# A nanobody interface with 14-3-3 protein epsilon

A lone tryptophan stood among the arginines, lysines and aliphatic side chains of a largely helical site on 14-3-3 protein epsilon, the target for this series of nanobody variants. The structures were computed, and every effect on binding described here came from a calculated interface score rather than an experiment.

Target sequence: MTEREDNVYKAKLAEQAERYDEMVEAMKAVAGMDVELTVEERNLLSVAYKNVIGARRASWRIISSIEQKEENKGGEEKLEMIRNYRIAVENELKDICSDILGLLDKHLIPTASSGE

Starting nanobody: QVQLVESGGGLVQPGGSLRLSCAASGFIFADHEILVMGWFRQAPGQGLEAVAAINVSLGIEYYADSVKGRFTISRDNSKNTLYLQMNSLRAEDTAVYYCAAIIIGGDDDPGMYFYWGQGTLVTVSS

Folding the sequences together gives this model.
């Protein structure tokens, strides 16, 4: 199996195992190659990023709700910890955005848009 | 059909400012749950460099180290337009600037769609 085929298979295994961070890493390796993505590869990449972004957004919403409730109670000590945790999740989302920008570097050449 | 059209480039002296615009059509910023838009640049004889990006839903911003504190990415959902405010411009900022979008499809439209514009030239020179 080629390195590309290995990574596509790893992504499929990671999807079945619901290990989406690993799925992203496998598909990032595929997207980093200098060959246009297939329909299957684009779909796998979409599923991977949708899940990792979705998980962080869900976490962010939960932490923000906890923060609002603690603000209403006036709990100063806990608020610092809650806010630091929210910022950590926001930083993870920033890292995912940086990853996606890296994919644009590989697939963004002055040409027509790519569709599914 | 999706289109991205950049504008606002031109000739500017070192230390000056420009604001780039990227008008988007064929999709609406407010309707997409997962939309990342960004600015890239390519200097003559150089590779493509990511400059700034924004996750439109959460407003989370990314900047290349070379532009932090000088450039600001922003958007206006009512105008479906992305902006790049470039301050304290330097000669090394001279490049063609491209707007780009990644749209991550939903369950009915799975896939990852990449769109980019034609570019707008920014020249920083005395």
């Amino acid at each position: 199996m080629t390195e590309r085929e290995d990574n596509v298979y790893k992504a499929k295994l990671a999807e079945q195992a619901e290990r989406y961070d690993e799925m992203v890493e496998a598909m990032k390796a595929v997207a980093g190659m200098d060959v246009e993505l297939t329909v299957e590869e684009r779909n796998l990449l979409s599923v991977a990023y949708k899940n990792v972004i979705g998980a962080r957004r869900a976490s962010w919403r939960i932490i923000s709700s906890i923060e609002q409730k603690e603000e209403n109670k006036g709990g100063e000590e806990k608020l610092e910890m809650i806010r630091n945790y929210r910022i950590a999740v926001e930083n993870e989302l920033k890292d995912i955005c940086s990853d996606i920008l890296g994919l644009l570097d590989k697939h963004l050449i002055p040409t027509a848009s790519s569709g599914e | 059909q999706v289109q991205l059209v950049e504008s606002g480039g031109g000739l500017v002296q070192p230390g000056g400012s420009l604001r780039l615009s990227c008008a988007a059509s064929g999709f609406i910023f407010a309707d997409h749950e997962i939309l990342v838009m960004g600015w890239f640049r390519q200097a003559p004889g150089q590779g493509l460099e990511a400059v700034a990006a924004i996750n439109v839903s959460l407003g989370i911003e990314y900047y290349a180290d070379s532009v932090k504190g000088r450039f600001t990415i922003s958007r206006d959902n009512s105008k479906n337009t992305l902006y790049l405010q470039m301050n304290s411009l330097r000669a090394e900022d001279t490049a063609v600037y491209y707007c780009a979008a990644i749209i991550i499809g939903g369950d009915d439209d799975p896939g990852m769609y990449f769109y980019w514009g034609q570019g707008t030239l920014v020249t920083v020179s005395s």

Each step made one mutation in the best design so far and was compared with that design. Residues are numbered sequentially along each chain, not by an antibody scheme, and belong to the nanobody unless marked as the target's.

1. Y62D, in CDR2, came out level with the starting design in the prediction. The tyrosine had rested against target S98, whereas the aspartate hydrogen-bonded to that serine and lay against target K94. Elsewhere, Y113 lost contact with target G115. A polar interaction apparently made up for the missing ring without improving on it, and Y62 stayed.

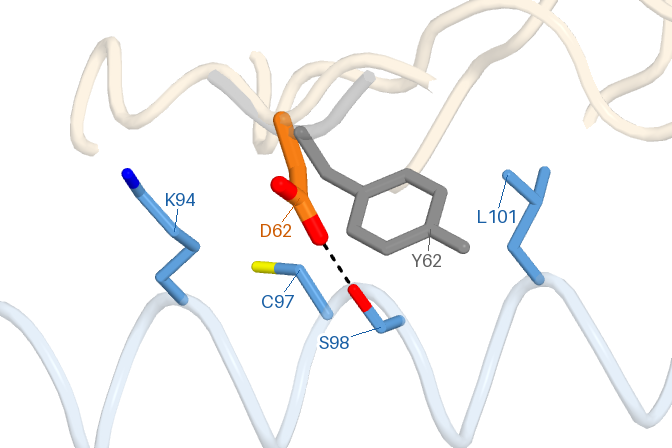
Y62D is shown with the old side chain in gray, the new one in orange, and target K94, C97, S98 and L101 in blue. Each close-up shows one of several predicted models, with close polar atoms joined by dashes; the text goes by what most predictions agree on, which may be fewer bonds.

2. The framework mutation A100W was inferior by the score and was dropped. Alanine had sat against target L104, and the tryptophan variant could not be placed reliably on the target. A space suited to a methyl group probably had no room for an indole ring.

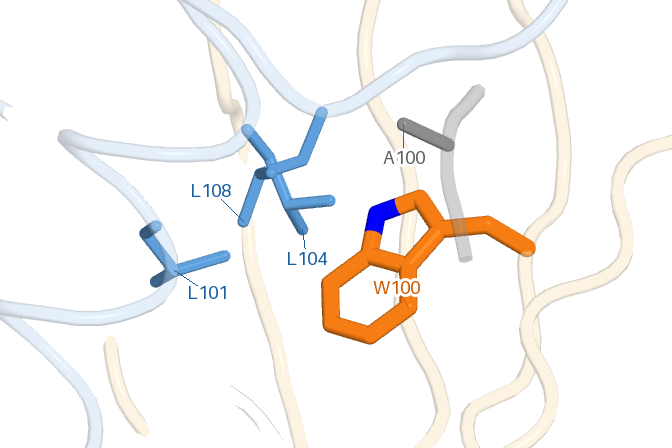
A100W is shown with target L101, L104 and L108.

3. G105E, in CDR3, left the score about where it was. The glycine backbone had formed a hydrogen bond to target K50, while glutamate only grazed target S46 and K50. The added negative charge formed no salt bridge with the lysine, and glycine was retained.

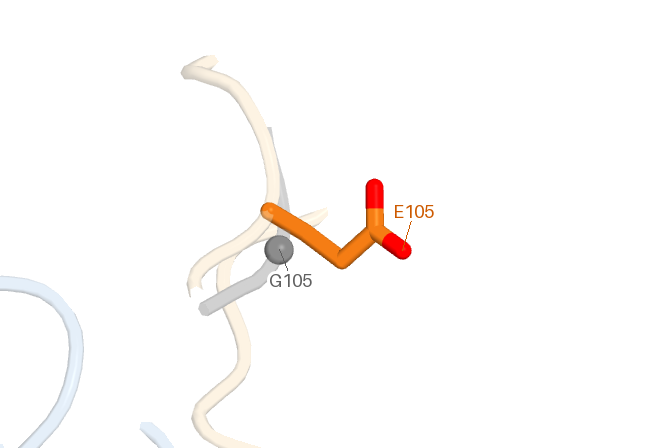
G105E is shown with no target residue close enough to be drawn.

4. With I104L, in CDR3, the design came out behind in the prediction. Isoleucine had made only glancing contact with target S46, Y49, K50, I53 and I100, yet its isomer yielded no dependable model of the complex. Those light contacts did not explain the loss, although branching near the backbone may have helped shape the loop. I104 stayed.

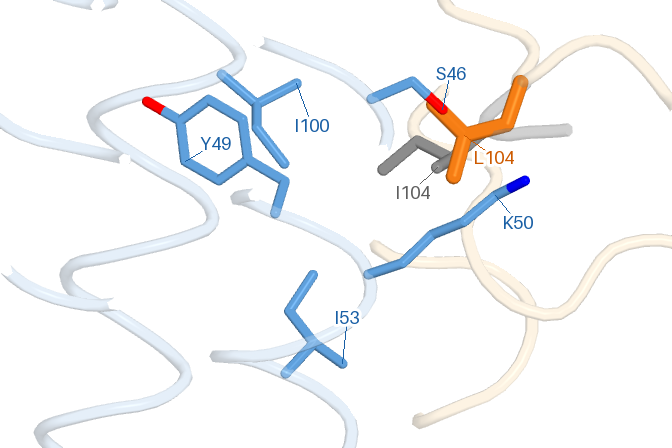
I104L appears beside target S46, Y49, K50, I53 and I100.

5. Y62N, in CDR2, was neither superior nor inferior by the score. In place of the ring's contact with target S98, asparagine hydrogen-bonded to that serine and to the backbone of target K94. As with aspartate, exchanging packing for hydrogen bonding seemed an even trade, and the mutation was not kept.

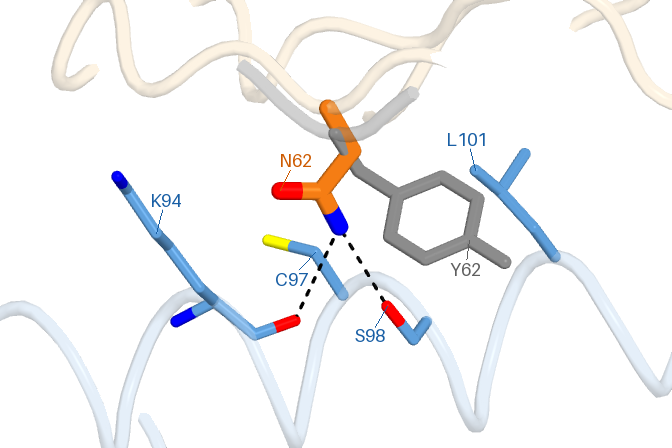
Y62N is shown with target K94, C97, S98 and L101.

6. The CDR1 mutation V36Y roughly tied with the best design so far. Valine had scarcely reached target C97, whereas tyrosine lay against target I53, C97 and I100. Y113 meanwhile lost its contact with target G115. The wider nonpolar contact brought no net predicted gain, so valine remained.

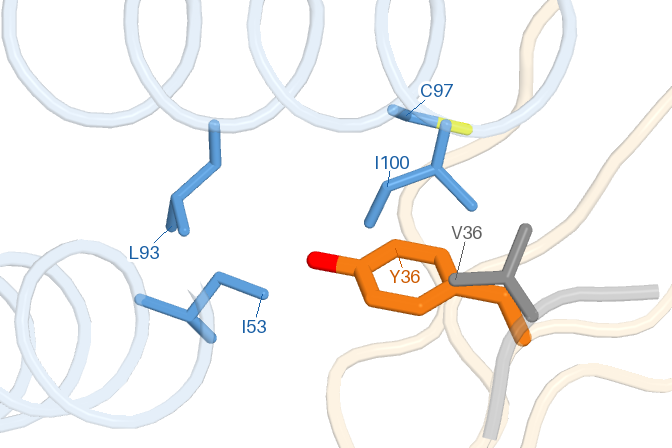
V36Y appears with target I53, L93, C97 and I100.

7. Y113K, in CDR3, made no clear difference to the score and was set aside. Tyrosine had touched target G115 and E116, and lysine kept only the latter contact, without a salt bridge. I60 gained contact with target E90, while D107 lost its salt bridge to target K50 and G111 its backbone hydrogen bond to target S46. These shifts may have offset one another.

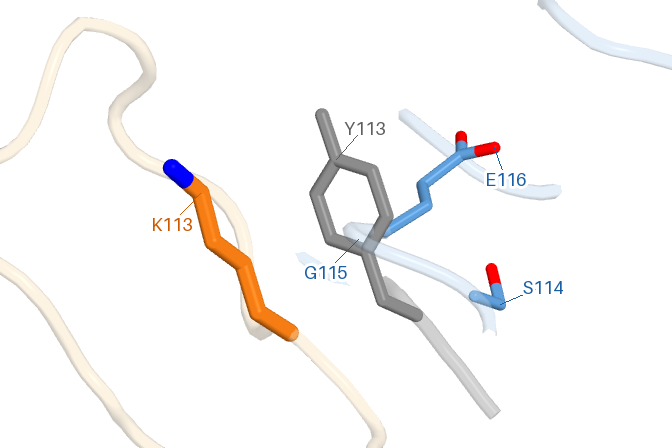
Y113K is shown near target S114, G115 and E116.

8. M112S, in CDR3, came out behind in the prediction. Methionine had nestled among target L45, S46, Y49 and I100, with its backbone hydrogen-bonded to target R42. The serine variant had no trustworthy modelled position. A short polar side chain presumably could not fill this largely hydrophobic patch, and M112 was retained.

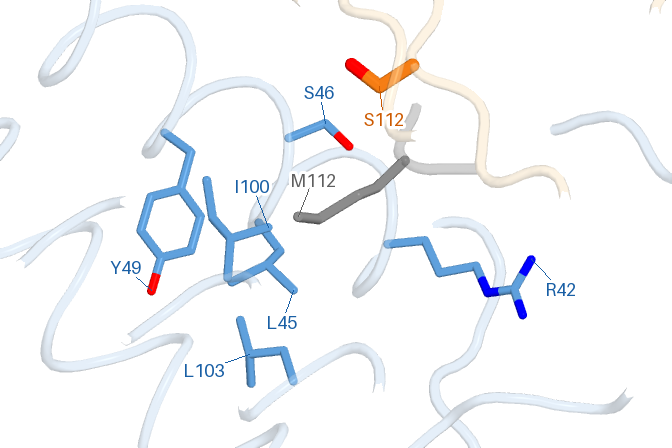
M112S appears with target R42, L45, S46, Y49, I100 and L103.

9. By the score, the CDR1 mutation I34N was superior. Isoleucine had leaned on target K50 and I53, whereas asparagine hydrogen-bonded to target R57. The G105 backbone also gained a hydrogen bond to target S46, and Y113 lost contact with target G115. An amide, able to accept a hydrogen bond from arginine, plausibly suited this basic stretch better than a hydrocarbon. The variant became the best design so far.

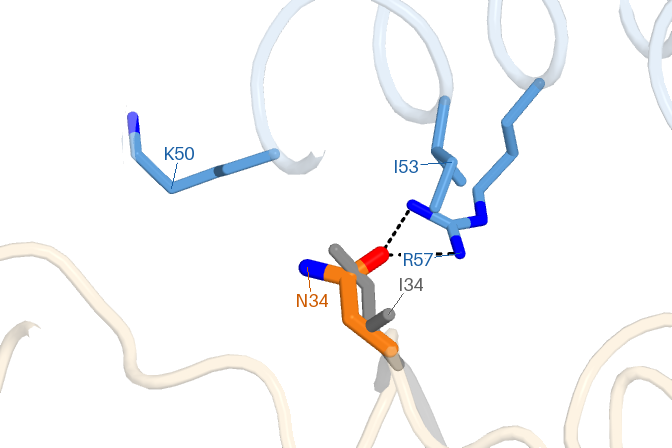
I34N is shown with target K50, I53 and R57.

10. L58N, in CDR2, was inferior by the score and was not carried forward. Leucine had contacted target R57 and L93, but asparagine reached only the arginine, and the hydrogen bond from N34 to target R57 disappeared. The leucine may therefore have both supplied nonpolar contact and steadied the arginine for its polar partner.

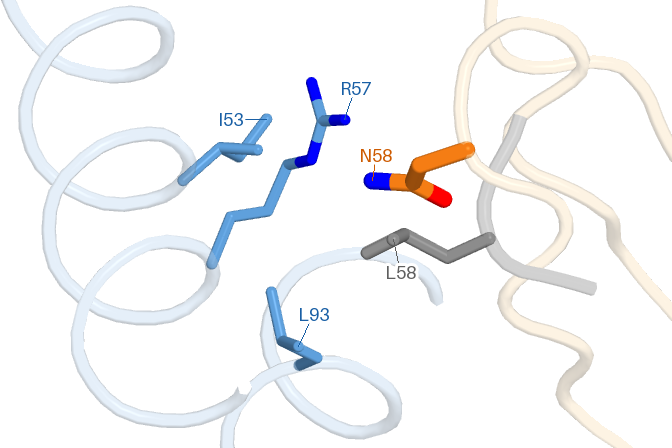
L58N appears beside target I53, R57 and L93.

11. I102V, in CDR3, came out far ahead in the prediction. In the best design so far, isoleucine had packed only against target I100, while valine met both target I100 and L104. Trimming one carbon may have let the hydrophobic surfaces settle together, although the contacts alone hardly accounted for so large an effect. V102 was carried forward with N34.

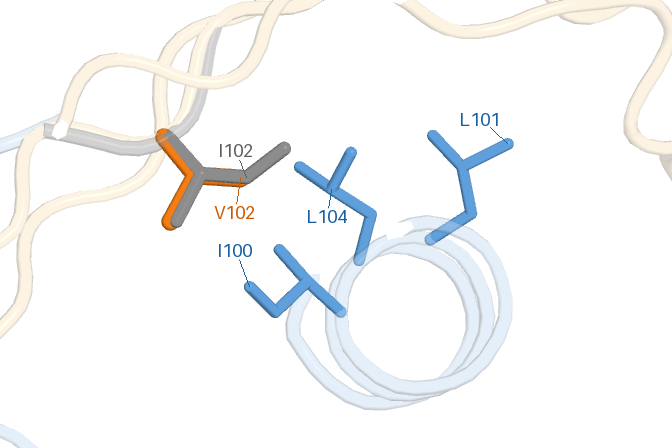
I102V is shown with target I100, L101 and L104.

12. The CDR2 mutation E61Y was far inferior by the score. Glutamate had only brushed target K94, and tyrosine found no stable contact. On either side, I60 lost its contact with target E90 and Y62 its contact with target S98, although M112 gained a backbone-to-backbone hydrogen bond with target R42. A disturbed CDR2, or lost attraction to the lysine, could have been responsible. E61 stayed.

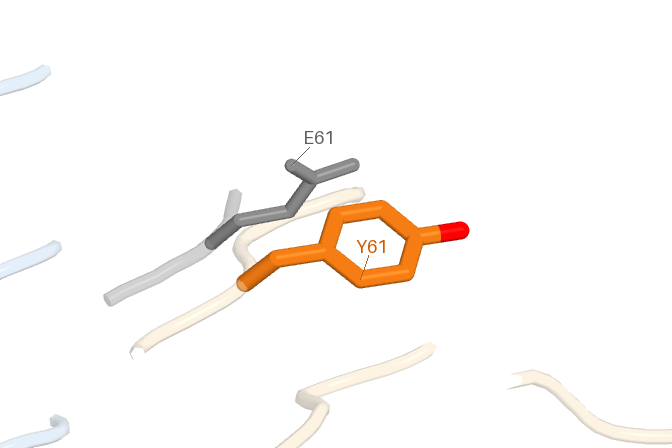
E61Y appears without target residues, none being near enough to draw.

13. N55L, in CDR2, put the design ahead in the prediction. Asparagine had lightly touched target I53 and C97, whereas leucine packed against target I53 and L93. Nearby, L58 exchanged its contact with target L93 for one with target W60, the lone tryptophan. A nonpolar side chain probably matched these aliphatic neighbours better than an amide, and L55 joined the best design so far.

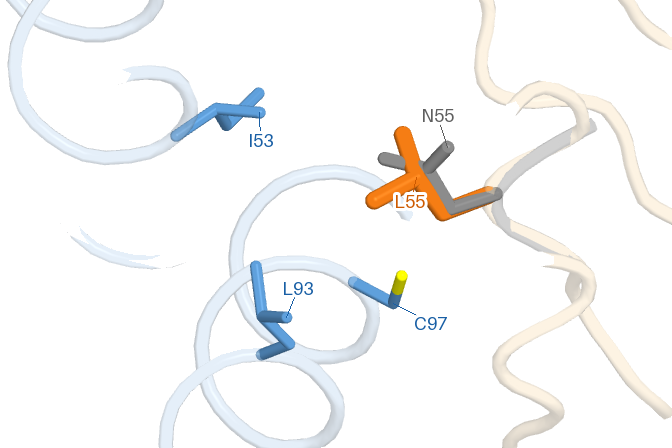
N55L is shown with target I53, L93 and C97.

14. G105R, in CDR3, came out even in the prediction and was not adopted. Arginine preserved the backbone hydrogen bond that glycine had made to target S46. Together with the glutamate variant, this suggested that side-chain size and charge mattered little here.

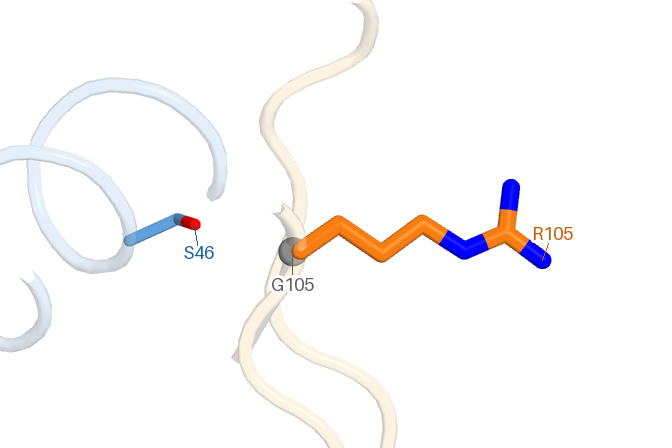
G105R appears beside target S46.

15. The score was essentially unchanged by Y62H, in CDR2. Tyrosine had lain against target S98 and L101, and histidine kept only the serine contact. Like the aspartate and asparagine variants, this implied that tyrosine was replaceable, but the mutation offered no gain and was not kept.

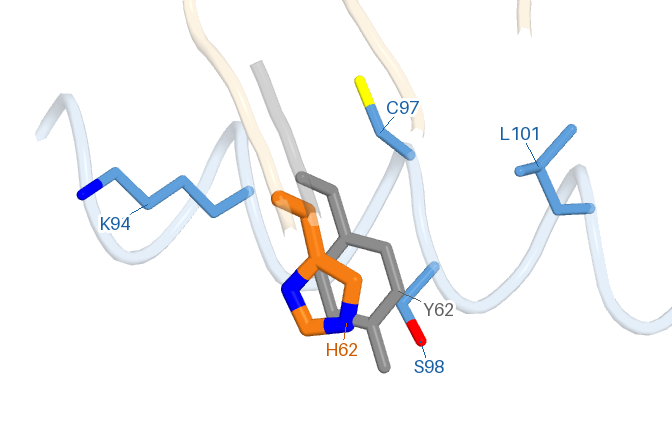
Y62H is shown with target K94, C97, S98 and L101.

The best design overall combined I34N, I102V and N55L. It came out far ahead of the starting nanobody in the prediction, and its interface was modelled with confidence.

Final sequence: QVQLVESGGGLVQPGGSLRLSCAASGFIFADHENLVMGWFRQAPGQGLEAVAAILVSLGIEYYADSVKGRFTISRDNSKNTLYLQMNSLRAEDTAVYYCAAVIIGGDDDPGMYFYWGQGTLVTVSS

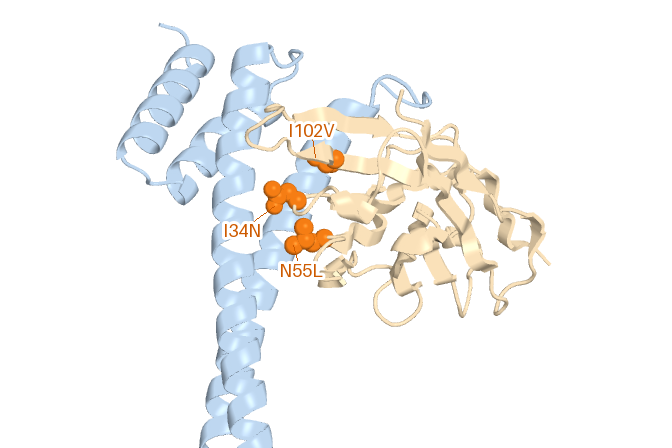
The whole final complex is shown with the target in pale blue, the nanobody in pale orange, and the side chains that differ from the start as orange spheres.

The predictions favored closely fitted nonpolar side chains against this target's helices. These were methionine at 112 against target L45, Y49 and I100, valine at 102 against target I100 and L104, leucine at 55 against target I53 and L93, and leucine at 58 against target R57 and W60. In the final model, F40, L48, F114 and W116 extended this surface across target L101, L103, L104 and L108, although no mutation tested them.

Beside target R57, the predictions favored a hydrogen-bonding asparagine over isoleucine at 34. Modelled salt bridges from E33 to target R57 and from D107 to target K50 accompanied it, as did backbone hydrogen bonds to target R42 and S46. Positions 36, 62, 105 and 113 tolerated the replacements tried. The changes to avoid, by the score, were a bulky ring at 100, short polar side chains at 58 or 112, leucine at 104 and tyrosine at 61. The last two showed that a residue with little direct contact could still matter to predicted binding.